Designing a nanobody against an aspartate aminotransferase family protein from Pseudomonadota

Target sequence: MEVYQEEGLFQRASELAPILESELQTIKGSQYVIDIRNFGMLGAIELEPIEGKPTARALSVFRECYSRGVLVRTTGDTVALCPPLIASEEQVKTAVQTLKESIAAID

Starting nanobody, numbered sequentially along the chain: QVQLVESGGGLVQAGGSLRLSCAVSGRTFGLIGTGWFRQAPGKEREFVAGIDLFFGKTYVADSAKGRFTISRDNAKNSVYLQMDSLKPEDTALYYCAALSLFGGNDIYDPNSYDYWGQGTQVTVSS

In silico complex, binder last:
């Protein structure tokens, strides 16, 4: 049972990770975005810093995502997104689209 | 669950160099950053340098800019702090710390970090 359940989670991650990657790459070209990566289900966006205010832009994106119902994390000028493995493909797409819209909405 | 082990501290003359190492082990999924902090006697713990684990972008405290460089080696799960042009004011206990998805949102704030090493002593003599 335990081994079977672990294999099911690996299968789910392998199914969702390409979708997450594809959706994250649609953020390319958005304002302030200088790089995009993912490691499986852990995605990250590097943001151009505000001079003299390190982390501030990433925190603005965090707050905007939160107001729209999506929880992201920050470290320095990086925004990270890790959708749960039980998410549907549509939920992954919606989370990333919300992140994209949030980046467009900050000043 | 995550273990951080610092090494490389010691006694060095002013103007000298040291390289600190931080070996990261355990369940490292979800780590998003690593930082170095230091605490001198009678002072509060302060940020020295940090590195994000996605892009390798580095952040260095103003007091250390131009003298200290943080880097990582993914194959060895290690983070390094190269300290050059050391001054007596750099004398402190140096800590490695790791930031996870469940931690805070401020790479400069020690309260954002979830995991801490035991520290390694750096002493700079004049």
């Amino acid at each position: 049972m335990e081994v079977y359940q672990e294999e099911g989670l690996f299968q789910r991650a392998s199914e969702l990770a390409p979708i997450l990657e594809s959706e994250l790459q649609t953020i390319k070209g958005s304002q302030y975005v200088i790089d995009i990566r993912n490691f499986g289900m852990l995605g990250a966006i590097e943001l151009e810093p505000i001079e003299g205010k390190p982390t501030a832009r990433a925190l603005s994106v965090f707050r905007e995502c939160y107001s729209r119902g999506v929880l992201v994390r920050t470290t320095g000028d990086t925004v990270a997104l890790c959708p749960p493995l039980i998410a549907s493909e549509e939920q992954v797409k919606t989370a990333v689209q919300t992140l994209k819209e949030s980046i467009a909405a900050i000043d | 669950q995550v273990q951080l082990v610092e090494s490389g501290g010691g006694l060095v003359q002013a103007g000298g160099s040291l390289r600190l190492s931080c070996a990261v082990s355990g369940r490292t999924f979800g780590l998003i950053g690593t930082g170095w902090f230091r605490q001198a006697p009678g002072k509060e713990r302060e940020f020295v340098a940090g590195i994000d684990l996605f892009f390798g972008k580095t952040y260095v405290a103003d007091s250390a800019k131009g003298r200290f460089t943080i880097s990582r080696d993914n194959a060895k799960n290690s983070v390094y702090l190269q300290m050059d042009s050391l001054k007596p004011e750099d004398t402190a206990l140096y800590y490695c710390a790791a930031l996870s998805l469940f931690g805070g949102n401020d790479i400069y704030d020690p309260n954002s970090y979830d995991y801490w090493g035991q520290g390694t002593q750096v002493t700079v003599s004049s």

All structures and binding effects described here come from computational prediction, and none has been measured.

1. What does L101->R do to affinity for the target? Prediction: it leaves it about the same. In the binder's CDR3 loop, L101 rests against target L42 and C82 and forms a backbone hydrogen bond to target R73. Arginine only grazes R73, and binder G103 also loses its bond to that residue. New contacts from binder G30 and I32 to R73 may compensate. The starting design remains the parent sequence.

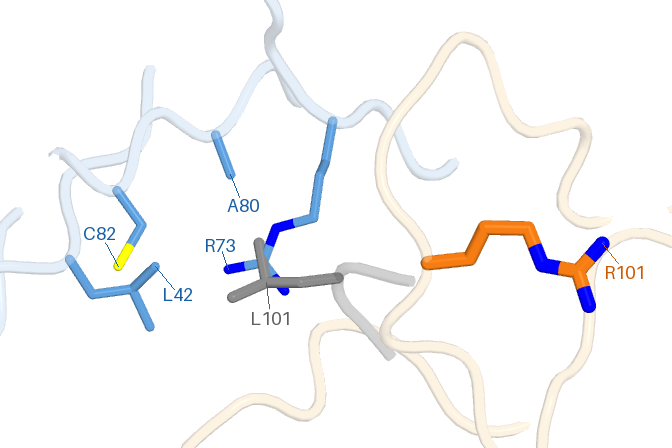
L101->R near target L42, R73 and C82, with the old side chain gray, the new one orange and target residues blue. Dashes in these pictures mark polar contacts in a single prediction; only those that persist from model to model count as bonds in the text.

2. Is K57->R enhancing, neutral or detrimental for affinity? Prediction: enhancing. In CDR2, K57 forms a salt bridge with target D77. Arginine pairs instead with E46 on a target strand and lies against target P49, so its longer reach and flat charged tip probably suit this spot. The replacement is carried forward.

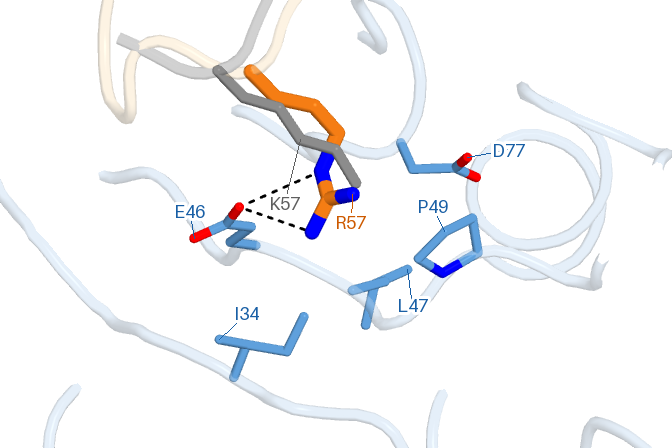
K57->R with target E46, P49 and D77.

3. How does Y108->S affect the binder's affinity? Prediction: affinity decreases. The CDR3 tyrosine lies against target loop residues P54 and T55, whereas serine makes no lasting contact. It seems too short to cover the surface that the ring does.

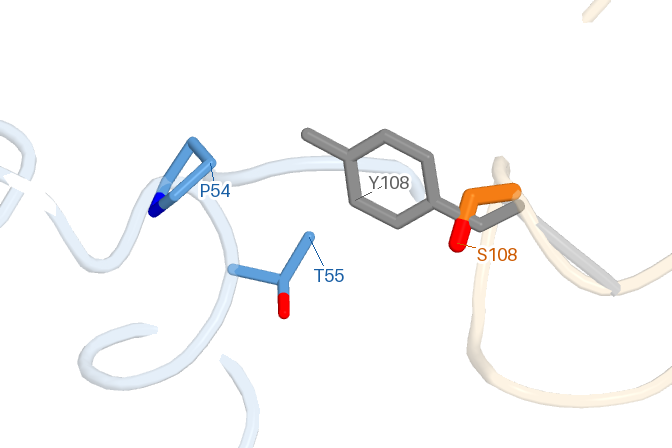
Y108->S beside target P54 and T55.

4. Does the F54->L/N111->D mutant retain less affinity than the parent sequence? Prediction: no, it holds more. In CDR2, leucine keeps the backbone hydrogen bond to target R37 and the packing with F39, A44 and T78, but gives up L42 and A80. Binder D52 now meets target T75 and hydrogen-bonds to T78, while binder N105 reaches target F62. Position 111 in CDR3 has no stable contact in either form. The smaller leucine may let CDR2 settle better, though neither replacement is tested alone here. Both are carried forward.

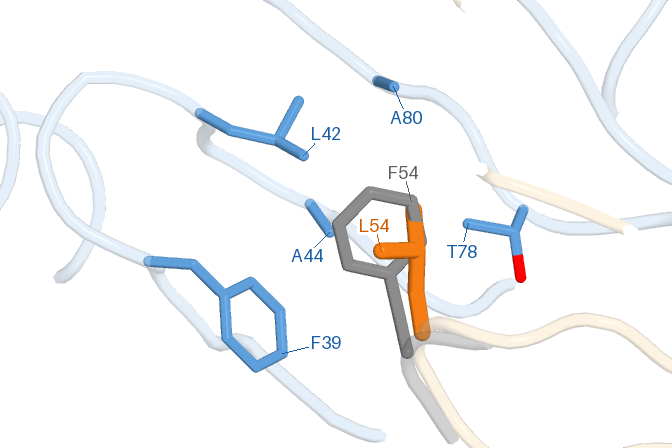
F54->L among target F39, L42, A44, T78 and A80.

5. Gain, loss or no change from G33->D? Prediction: a large loss. This CDR1 glycine only brushes target T75. Aspartate adds a hydrogen bond to T75 and a salt bridge to target R73, but binder I32 leaves T75 and binder L54 leaves target A44 and T78. The new polar contacts apparently cannot repay the displaced packing.

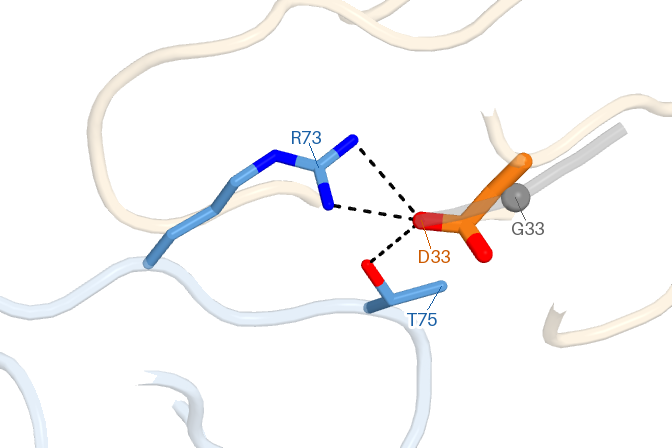
G33->D with target R73 and T75.

6. How does Y108->K look for binding? Prediction: poor, as binding deteriorates. Tyrosine sits against target T55, while lysine merely skims P54 and T55. A long, flexible, charged chain appears to be no substitute for a broad ring.

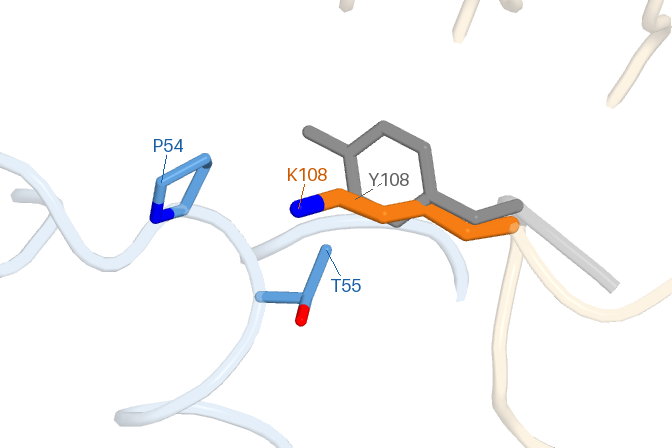
Y108->K beside target P54 and T55.

7. What does L54->F/R57->K do to affinity? Prediction: it reduces it sharply. Both CDR2 positions revert to their starting residues. Phenylalanine trades target F39 and T78 for L42 and A80, lysine trades target E46 and P49 for D77, and binder D52 loses its hydrogen bond to target T78. Binder D111 is still present, which suggests it cannot sustain the earlier gains alone.

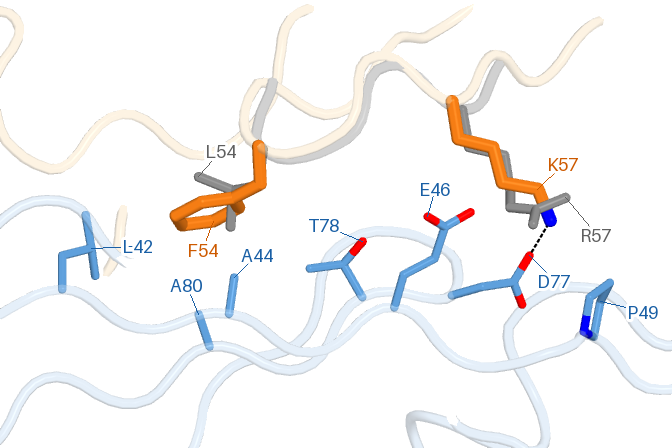
L54->F/R57->K with target L42, E46, P49, D77 and T78.

8. Is G33->L enhancing, neutral or detrimental? Prediction: strongly detrimental. Leucine presses on target T75, which glycine hardly reaches, but binder D52 loses its packing there and binder L54 again leaves target A44 and T78. With both a charged and a nonpolar replacement faring badly, lack of room is the likely cause.

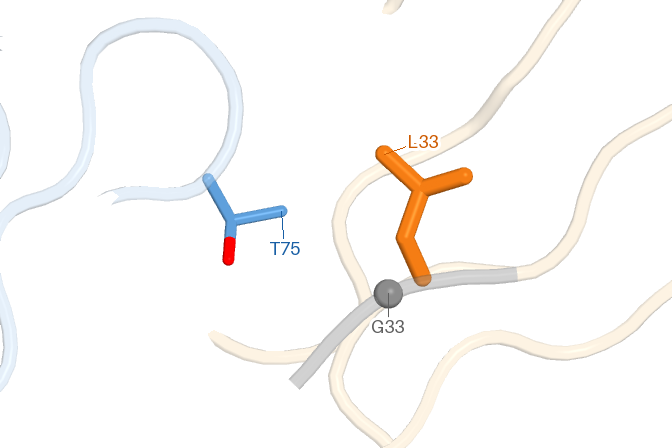
G33->L next to target T75.

9. What is the effect of F55->R on affinity? Prediction: affinity decreases greatly. In CDR2, F55 spans target strand residues D35, I36, R37, A44, I45, E46 and T78. The mutant cannot be placed reliably on the target, so its contacts are unknown. Despite the nearby acids, this site probably favors a nonpolar ring over a charge that is costly to bury.

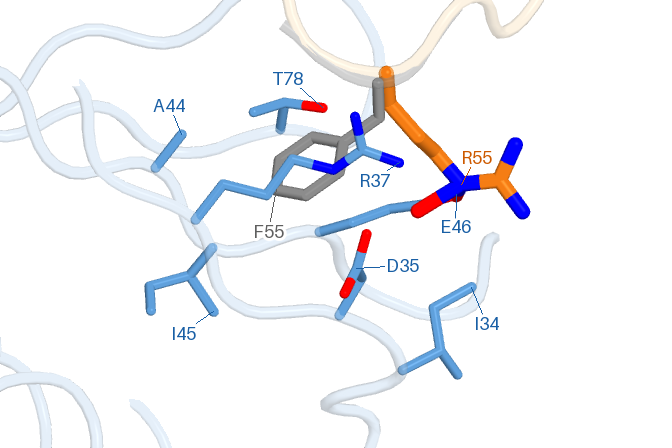
F55->R with target D35, R37, A44, E46 and T78.

10. Does the G104->L mutant retain less affinity than the parent sequence? Prediction: yes, far less. This CDR3 glycine lightly touches target R73 and T74. Leucine gains a backbone hydrogen bond to R73, while binder N105 loses target F62. These small shifts hardly explain the drop; the loop may need glycine's backbone freedom.

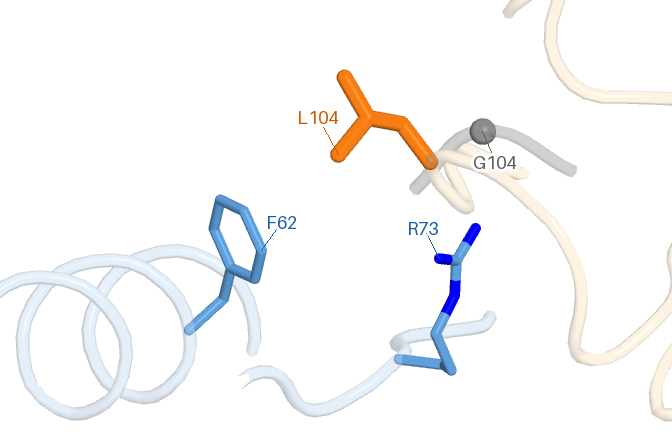
G104->L near target F62 and R73.

11. Gain, loss or no change from Y108->P? Prediction: a large loss. The contact with target T55 disappears, binder D52 parts from target T75, and binder N105 shifts its packing from target F62 to T74. Proline removes the aromatic ring and also constrains the backbone, which may be why it fares worse than serine or lysine.

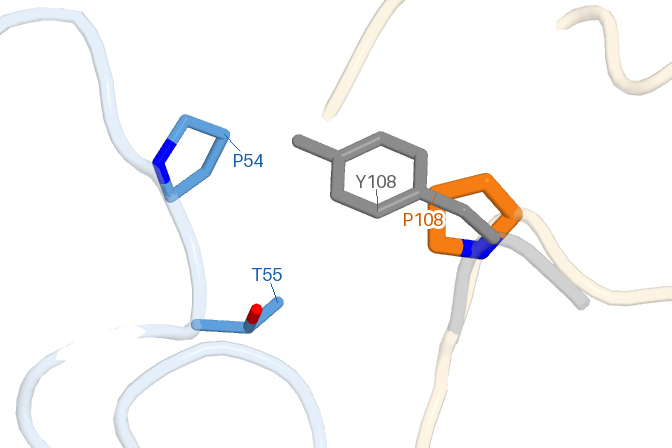
Y108->P beside target P54 and T55.

12. How does F55->V look for binding? Prediction: unfavorable, with binding weakened. Of the broad target patch under the phenylalanine, valine reaches only R37 and E46. Being nonpolar seems insufficient here without the size to cover the strands.

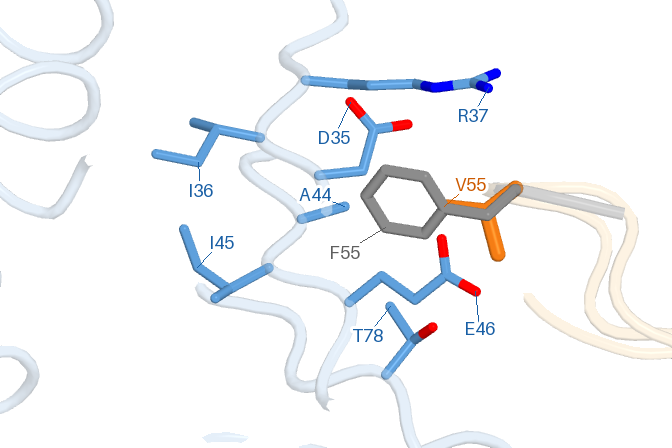
F55->V with target D35, I36, R37, A44 and E46.

13. What does I32->N do to affinity? Prediction: it reduces it greatly. Either residue at this CDR1 position touches target T75, but with asparagine, binder D52 loses both its packing against T75 and its hydrogen bond to target T78. The nonpolar isoleucine may help hold neighboring CDR2 in place.

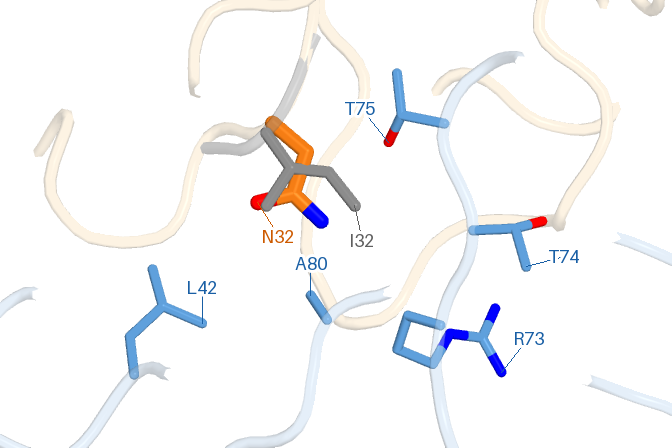
I32->N near target L42, R73, T74 and T75.

14. Is I32->S enhancing, neutral or detrimental? Prediction: detrimental. Serine stays against target T75 and adds a hydrogen bond to it. However, binder D52 loses T75, binder L54 loses target A44, and binder F102 takes over from L101 at target C82. As with asparagine, a polar residue appears to unsettle the surrounding fit.

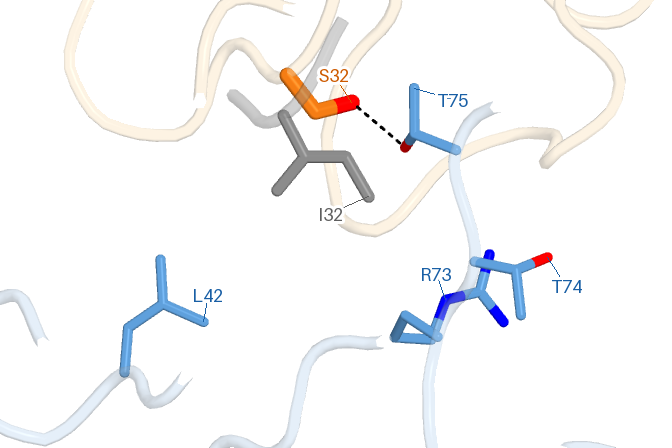
I32->S near target L42, R73, T74 and T75.

15. How does G33->D/N105->V affect affinity? Prediction: affinity decreases. Aspartate hydrogen-bonds to target T75, while in CDR3 valine gives up asparagine's hydrogen bonds to target T74 and its contact with F62, resting on target L59 instead. Binder I107 gains target T55 and T75. The loss is milder than with G33->D alone, so valine may partly compensate, though its effect by itself is unknown.

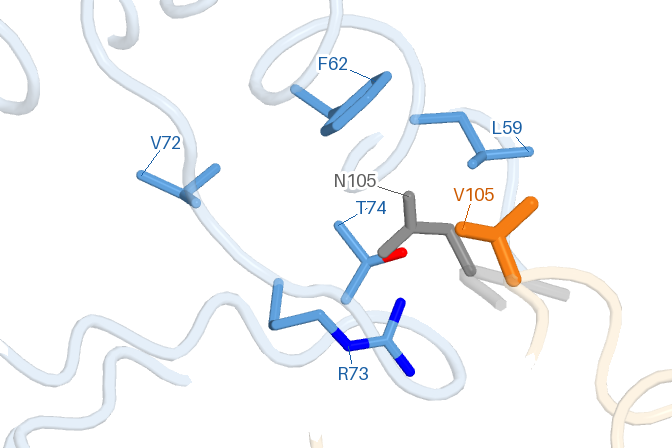
N105->V with target L59, F62 and T74.

16. Does the F29->L/G30->N mutant retain less affinity than the parent sequence? Prediction: yes, it retains less. In CDR1, leucine loses the ring's faint contact with target F39 and L42, and position 30 has no stable contact either way. Binder L101 also slips off target C82. An altered loop shape is plausible, but the two replacements cannot be judged separately.

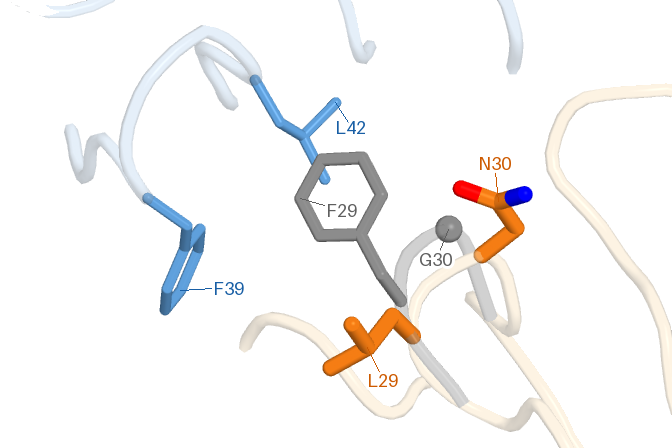
F29->L/G30->N near target F39 and L42.

17. Gain, loss or no change from L99->A? Prediction: a gain. In CDR3, L99 only grazes target T74, and alanine has no lasting contact. The benefit looks indirect: binder N105 now nestles against T74 and binder I107 against target T55 and T75, as if removing bulk lets the loop close in. The replacement joins the parent sequence.

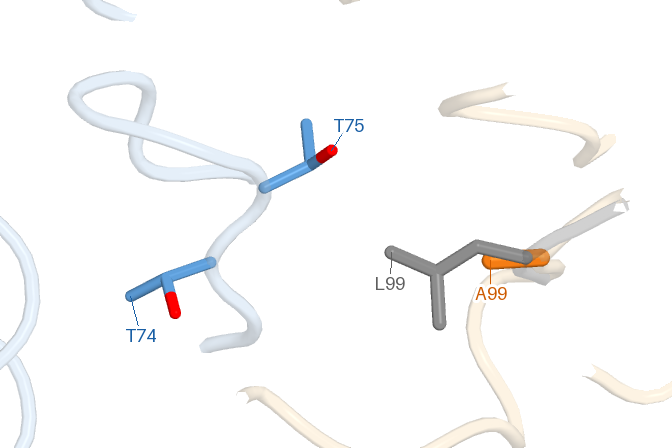
L99->A near target T74 and T75.

18. How does D52->I look for binding? Prediction: very poor, as binding deteriorates markedly. Isoleucine keeps this CDR2 position against target T75 but cannot supply aspartate's hydrogen bond to T78. Binder L54 also loses target A44 and T78, suggesting that the polar contact helps position the loop.

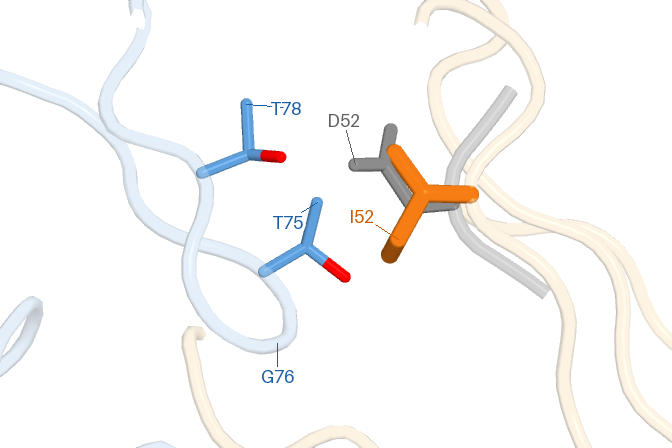
D52->I with target T75, G76 and T78.

19. What does N105->S do to affinity? Prediction: it reduces it sharply. Asparagine lies against target T74 and hydrogen-bonds to both its backbone and side chain. Serine keeps only side-chain bonding, and binder I107 loses target T55 and T75. Since valine drops these bonds without deepening the G33->D loss, serine's small size may matter as well as the missing bonds.

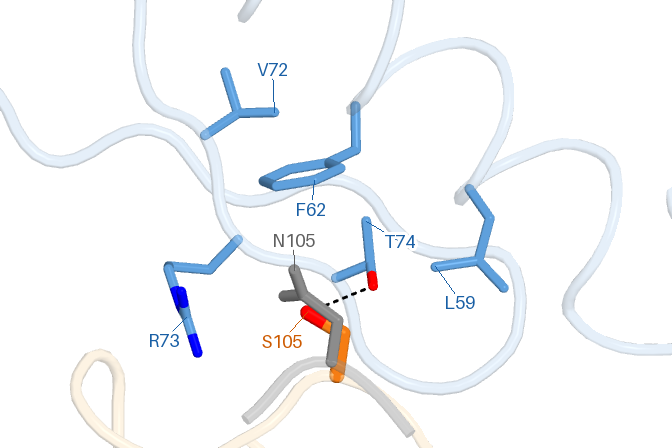
N105->S with target L59, F62 and T74.

The best design overall carries F54->L/K57->R/L99->A/N111->D and is predicted, with a confidently modelled interface, to bind far better than the start.

Final sequence: QVQLVESGGGLVQAGGSLRLSCAVSGRTFGLIGTGWFRQAPGKEREFVAGIDLLFGRTYVADSAKGRFTISRDNAKNSVYLQMDSLKPEDTALYYCAAASLFGGNDIYDPDSYDYWGQGTQVTVSS

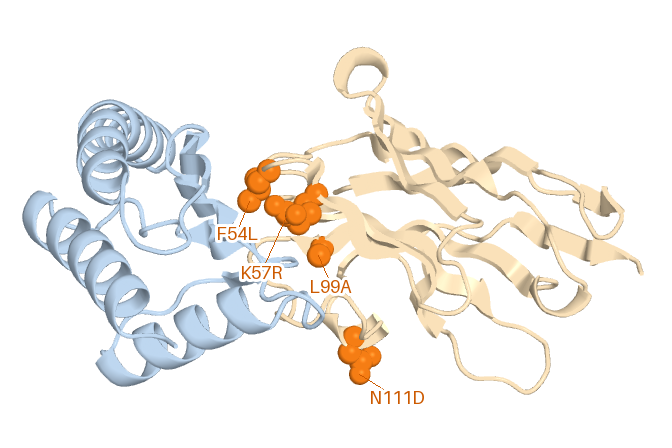
The final complex, with the target pale blue, the binder pale orange and side chains that differ from the start as orange spheres.

What does this target want from a binder? Along its strands, the predictions favor a CDR2 with a broad aromatic ring at 55, arginine at 57 to pair with target E46, and aspartate at 52 to hydrogen-bond to target T78. Leucine at binder 54 is favored too, at least alongside D111.

Around target residues R73 to G76, they favor nonpolar I32 and hydrogen-bonding N105 on the binder, supported by I107 and a small residue at 99. The binder's Y108 ring completes the interface against target T55.

The predictions argue against adding bulk at binder G33 or G104, removing the rings at 55 or 108, making 32 polar or 52 nonpolar, and shrinking 105 to serine. They also caution against accepting a new hydrogen bond or salt bridge when it costs the neighboring residues their packing.